# Mutating a minibinder against a peptidase A1 domain

The target is a peptidase A1 domain-containing protein.

Target sequence: MVVACPGGCQAIMDTGTSLLIGPPDPILNILKSINAQTTSTGEYIVSCDDVQSLPDIVFTINGVAYPVPASAYIRRGQTDICYSNLYIDTSGSFRPWVLGDVFLRLYFTVFDRANNRI

Starting binder: ERYRYRYGGLDVEEYDGYAVVYVRDPDYPDIEFRVIIAAVDDVVLFAAVIESEEELSEEEIRELERRVERAVEPFMERYRDYEIWYQYVVRRR

All structures and effects on binding here are predictions from a model, not measurements.

## Strands 4 to 6 and the target's I88 and T90

Trial 1 is L45M+Q87M. The binder's L45, on strand 5, rests against target I88, and its Q87, on strand 6, hydrogen bonds to target Y44. By the model, this variant is much less likely to bind than the parent, the starting design. It has no reliable placement on the target. Methionine cannot reproduce glutamine's hydrogen bonding, though either mutation could be responsible.

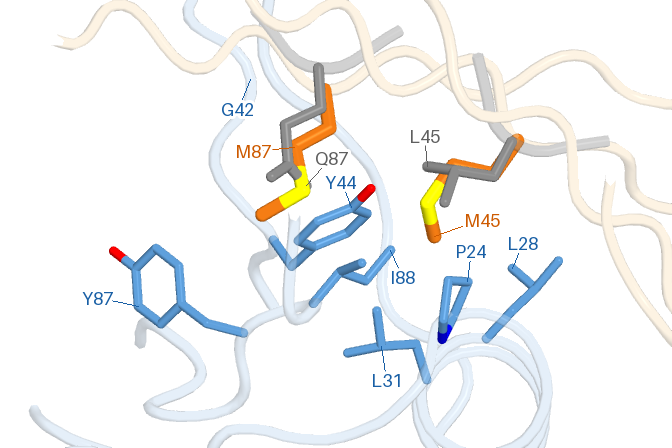
L45M+Q87M near target L28, Y44 and I88, with old side chains in gray, new ones in orange and target residues in blue. Dashes in these pictures mark polar contacts in a single prediction; the discussion ignores those that don't recur across predictions.

Trial 2, A39S, changes a strand 4 alanine that just grazes target L28. The predicted chance of binding stays about the same, and the parent is kept. Serine grazes L28 too, while binder V40 picks up target K32. This peripheral spot seems to have room for a hydroxyl.

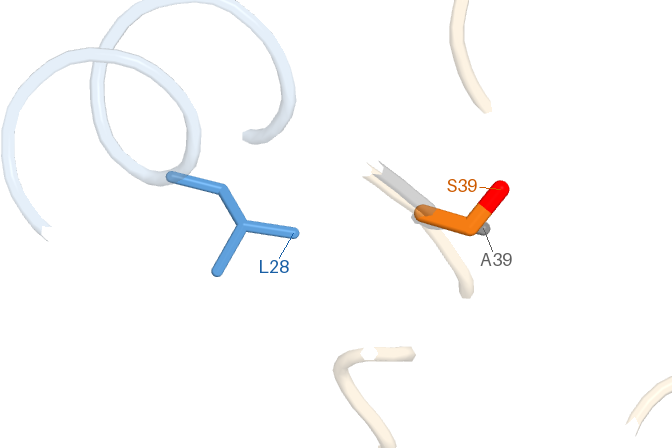
A39S beside target L28.

Trial 3, V89T, replaces a strand 6 valine lightly touching the target's Y87 and T90. The model finds it much less likely to bind and cannot dock it convincingly. Threonine has nearly valine's shape, so polarity may be the problem, but such faint contacts hardly explain the size of the drop.

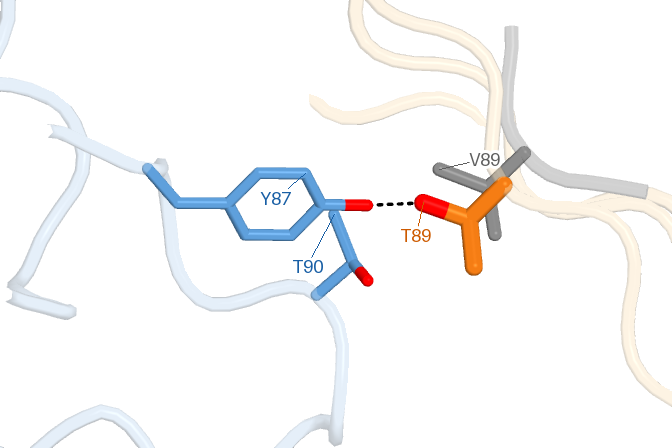
V89T with target Y87 and T90.

Trial 4 is R34Q+R91M. Both arginines hydrogen bond to target T90, with R34 reaching its backbone from strand 4 and R91 coming from strand 6. Binding becomes far less likely in the model, and no dependable complex emerges. Giving up both bonds at once may loosen the hold on this target loop.

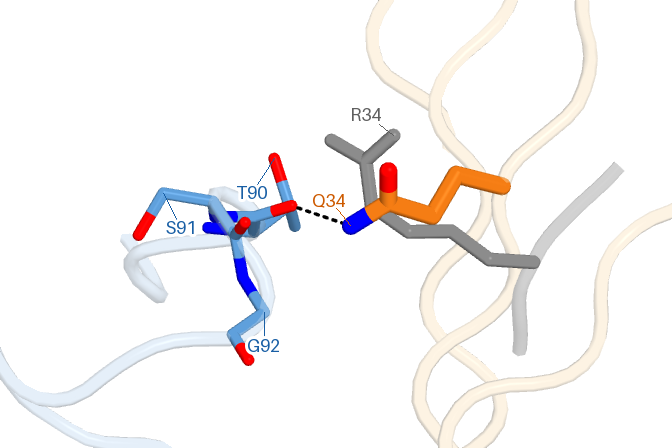
R34Q beside target T90, S91 and G92.

Trial 5, V43S+V89G, shrinks two valines: V43 on strand 5 lies against target K32, and V89 brushes target Y87 and T90. The pair is less likely to bind, by the model. S43 adds a hydrogen bond to K32, while G89 only skims Y87. Strand 6 gains contacts with target T38, Y87 and I88, but binder Y18 and A38 both leave target P24, and A38 also leaves D25. The binder may be shifting at the expense of that patch. The starting design remains the parent.

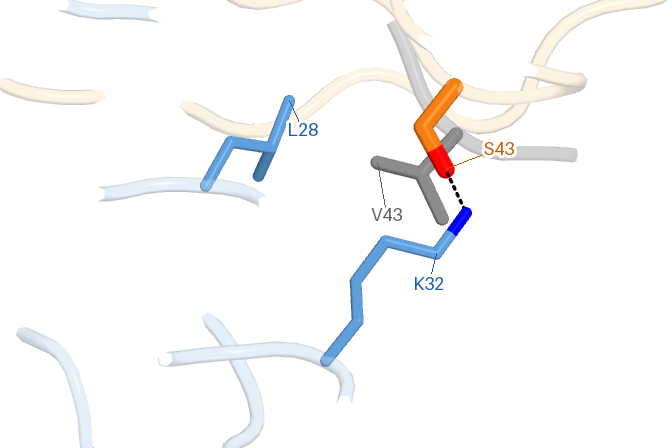
V43S with target L28 and K32.

## Strand 3, behind the interface

Trial 6, V23I, adds a methylene to a strand 3 residue with no lasting target contact. The model rates it more likely to bind, and it becomes the parent. I23 does not engage the target either. Elsewhere, binder Y22 now hydrogen bonds to the backbone of target G92, R34 meets target S91 and Q87 meets target S40, while Y18 leaves target F94. The effect is presumably indirect, perhaps through packing within the binder.

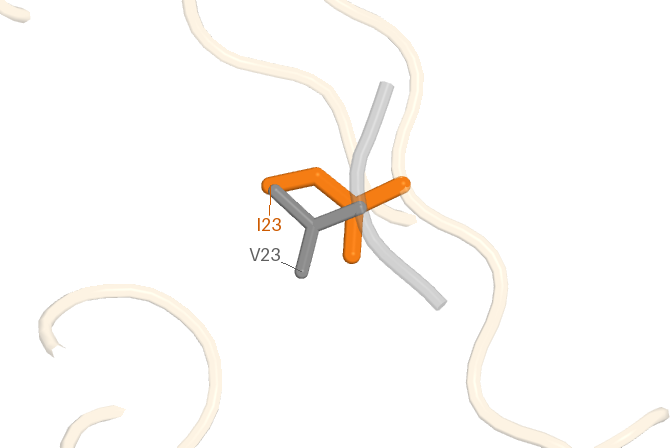
V23I, with no target residue close enough to show.

## Facing the target's Y44 and the T90 loop

Trial 7 is A47S+R91N. A47, on strand 5, is at the fringe of target I88, and R91 hydrogen bonds to target T90. The variant is about as likely to bind in the model, so the parent stays. S47 brushes I88 and T90, and N91 keeps only a faint touch on T90. The R91 hydrogen bond therefore looks dispensable, at least alongside A47S.

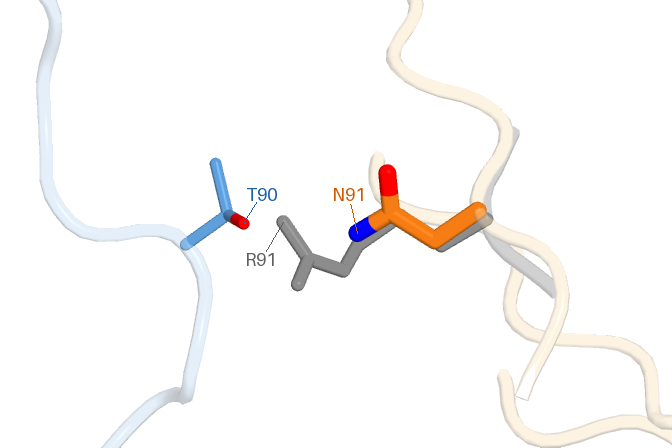
R91N next to target T90.

Trial 8, Q87Y, replaces a glutamine that in this parent hydrogen bonds to target T38 and Y44 and lies against S40 and G42. Predicted binding becomes much less likely, with no settled position for the binder. Together with trial 1, this suggests that the site suits a slim amide able to both donate and accept hydrogen bonds.

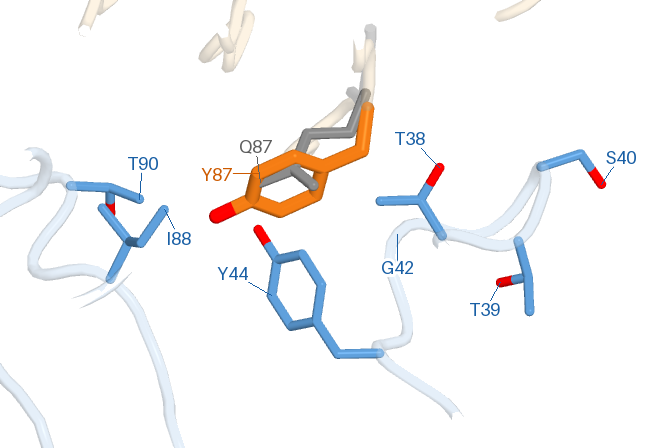
Q87Y among target T38, S40, G42 and Y44.

Trial 9, I36H, alters a strand 4 isoleucine in contact with target P24 and T90. It is far less likely to bind, according to the model, which finds no credible arrangement. A flat, polar imidazole is probably a poor substitute for an aliphatic chain against a proline ring and a threonine.

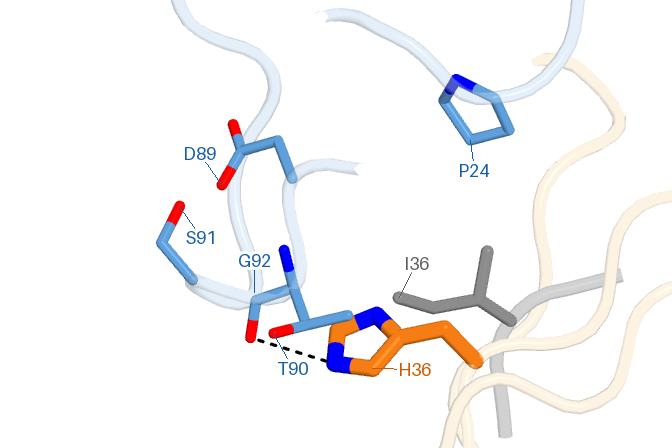
I36H with target P24 and T90.

Trial 10 is R34Y. The arginine now lies along target S91 and hydrogen bonds to the backbone of T90 and S91. The model makes the tyrosine variant much less likely to bind and cannot place it with confidence. Something about tyrosine seems to fit this loop poorly, but without a trustworthy structure the cause is unclear.

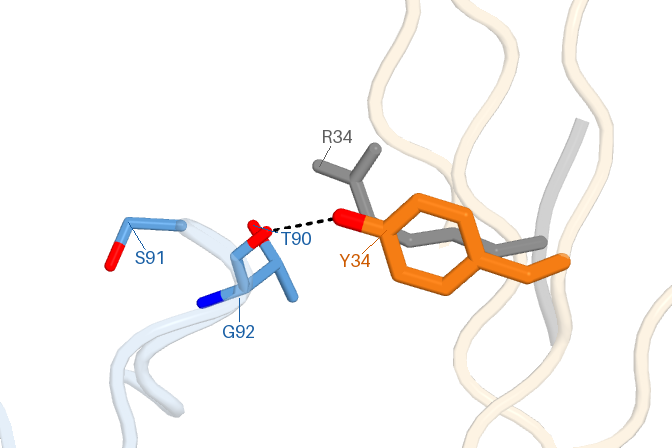
R34Y beside target T90, S91 and G92.

## The binder's helix

Trial 11, E65K, reverses a charge on the helix, where the glutamate makes no persistent target contact. By the model, binding is less likely. K65 also stays off the target, yet binder Q87 loses target T38 and S40, and binder Y88 loses its backbone hydrogen bond to S40. An electrostatic effect is possible, but the contacts do not show how it would reach strand 6.

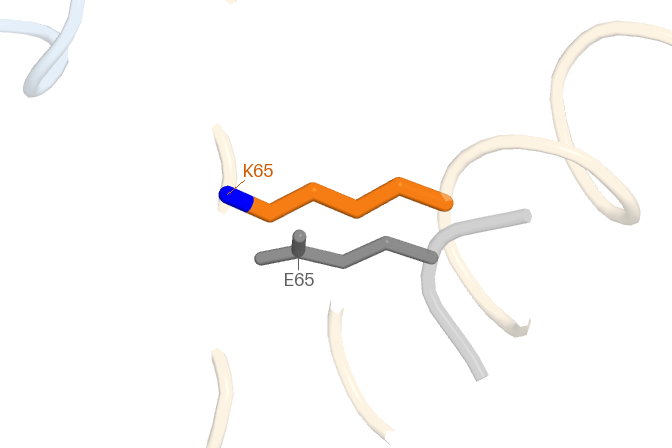
E65K, with no target residue near enough to draw.

## Along the target's P24 to L28 helix

Trial 12 is A38Y+A47T. A38, on strand 4, sits against target P24, and A47 skims target I88. The pair is predicted to be far less likely to bind, and its docking is uncertain. A tyrosine may simply be too big for the space by P24, although threonine at 47 could contribute.

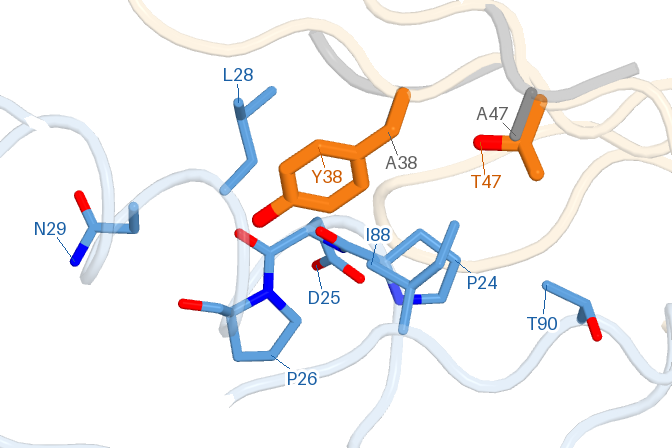
A38Y+A47T laid onto the parent's pose, near target P24, D25, L28 and I88.

Trial 13 is G17M+L45V. G17 is a loop residue grazing target D25, and L45 now touches both target L28 and I88. The model judges binding much less likely and yields no reliable complex. Valine may be too short to span those residues, or the loop may need glycine's flexibility. Neither L45 substitution is tested alone.

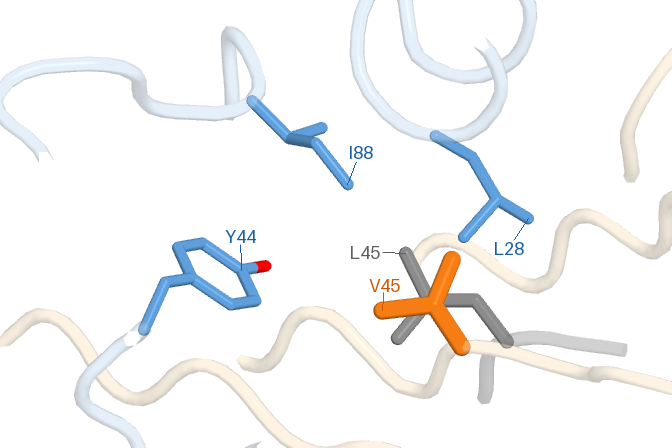
L45V with target L28, Y44 and I88.

Trial 14, D16E, lengthens an acidic loop residue that makes only glancing contact with target D25. The model sees essentially no change in the likelihood of binding. E16 keeps both the charge and the glancing contact, which probably explains why. The V23I design is still the parent.

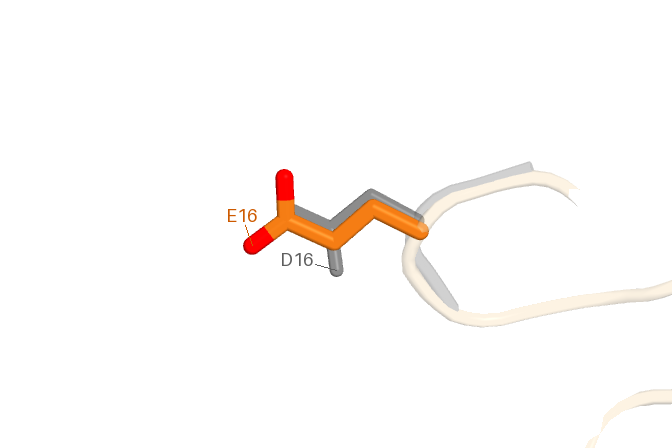
D16E, with no target residue close enough to appear.

## The target's S40 and T90 loops

Trial 15 is V49L+Y86F. V49, on strand 5, contacts target T90, while Y86, on strand 6, brushes target T39 and S40. This combination is much less likely to bind, by the model, and has no well-defined position. Leucine might crowd T90 or suit the strand less well than valine, but this trial cannot separate the two mutations.

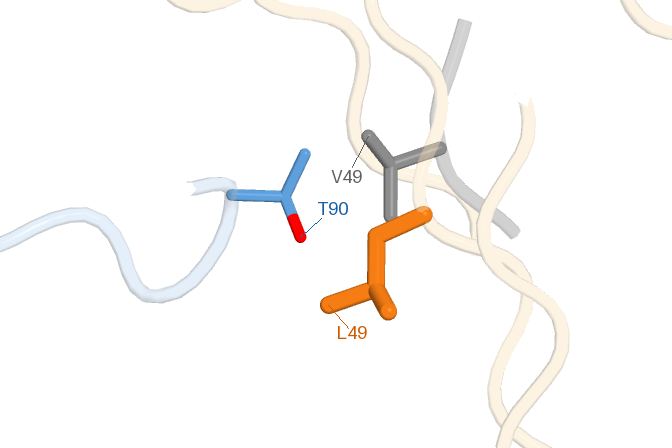
V49L beside target T90.

Trial 16, R34F+Y86F, replaces the arginine that hydrogen bonds to the backbone of target T90 and S91, along with the tyrosine near target T39 and S40. The model finds it more likely to bind, and both mutations are kept. F34 lies against target S91 and G92, and F86 keeps the same light contacts. Binder Y22 loses its hydrogen bond to G92, and V49 comes off T90.

A flat ring can cover a small-residue loop, which may compensate for the lost hydrogen bonds. Given trial 10, either tyrosine's hydroxyl is unwelcome at 34 or the ring needs Y86F alongside it, so neither mutation gets sole credit. Y86F is tolerated here, which points toward V49L as the trouble in trial 15.

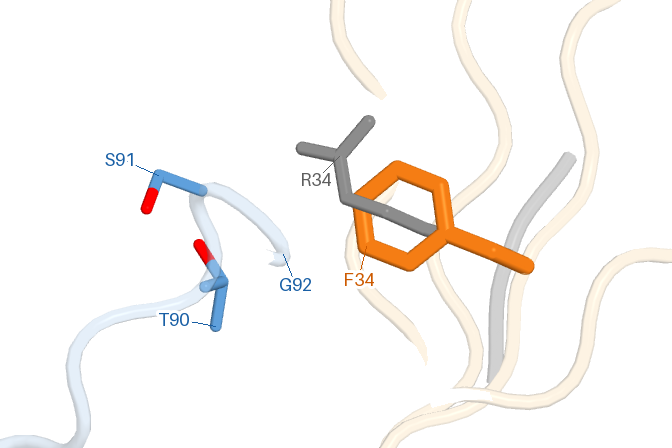
R34F with target T90, S91 and G92.

## The interface as a whole

The best design is V23I+R34F+Y86F. By the model, it is far more likely to bind than the starting design, and its interface is confidently predicted.

Final binder: ERYRYRYGGLDVEEYDGYAVVYIRDPDYPDIEFFVIIAAVDDVVLFAAVIESEEELSEEEIRELERRVERAVEPFMERYRDYEIWFQYVVRRR

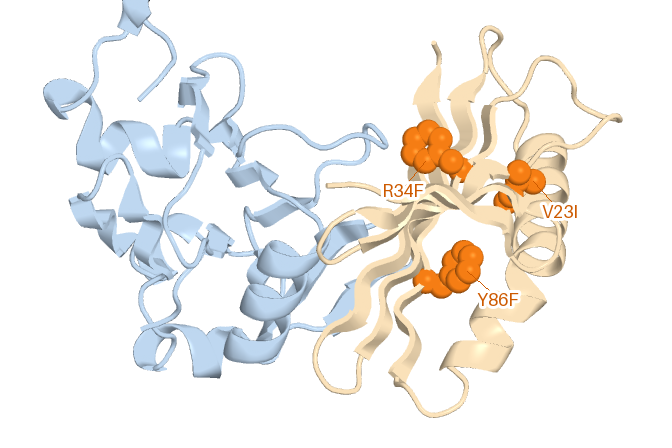
The final complex, with the target in pale blue, the binder in pale orange and the mutated side chains as orange spheres.

The predictions favor a largely nonpolar sheet face against the target's helix and I88: binder Y18, I36 and a small A38 at P24, V40 and L45 at L28, and L45 again at I88. Binder W85, never mutated, spans target L28, L31, K32, A36 to T38 and Y44. Target K32 also meets binder V43 and forms a salt bridge with binder E83.

On strand 6, they favor a slim amide at 87 to hydrogen bond with target Y44, next to the backbone bond from binder Y88 to target S40. The target's T90 to F94 loop takes mostly nonpolar cover from binder I36, V89, F34, V20 and Y15, plus hydrogen bonds from R91 that appear less essential.

The model disfavors histidine at binder position 36, tyrosine at 87, threonine at 89, lysine at 65 and tyrosine alone at 34. Enlarging 38 or 49, or replacing L45, is also suspect, though that evidence comes only from paired mutations.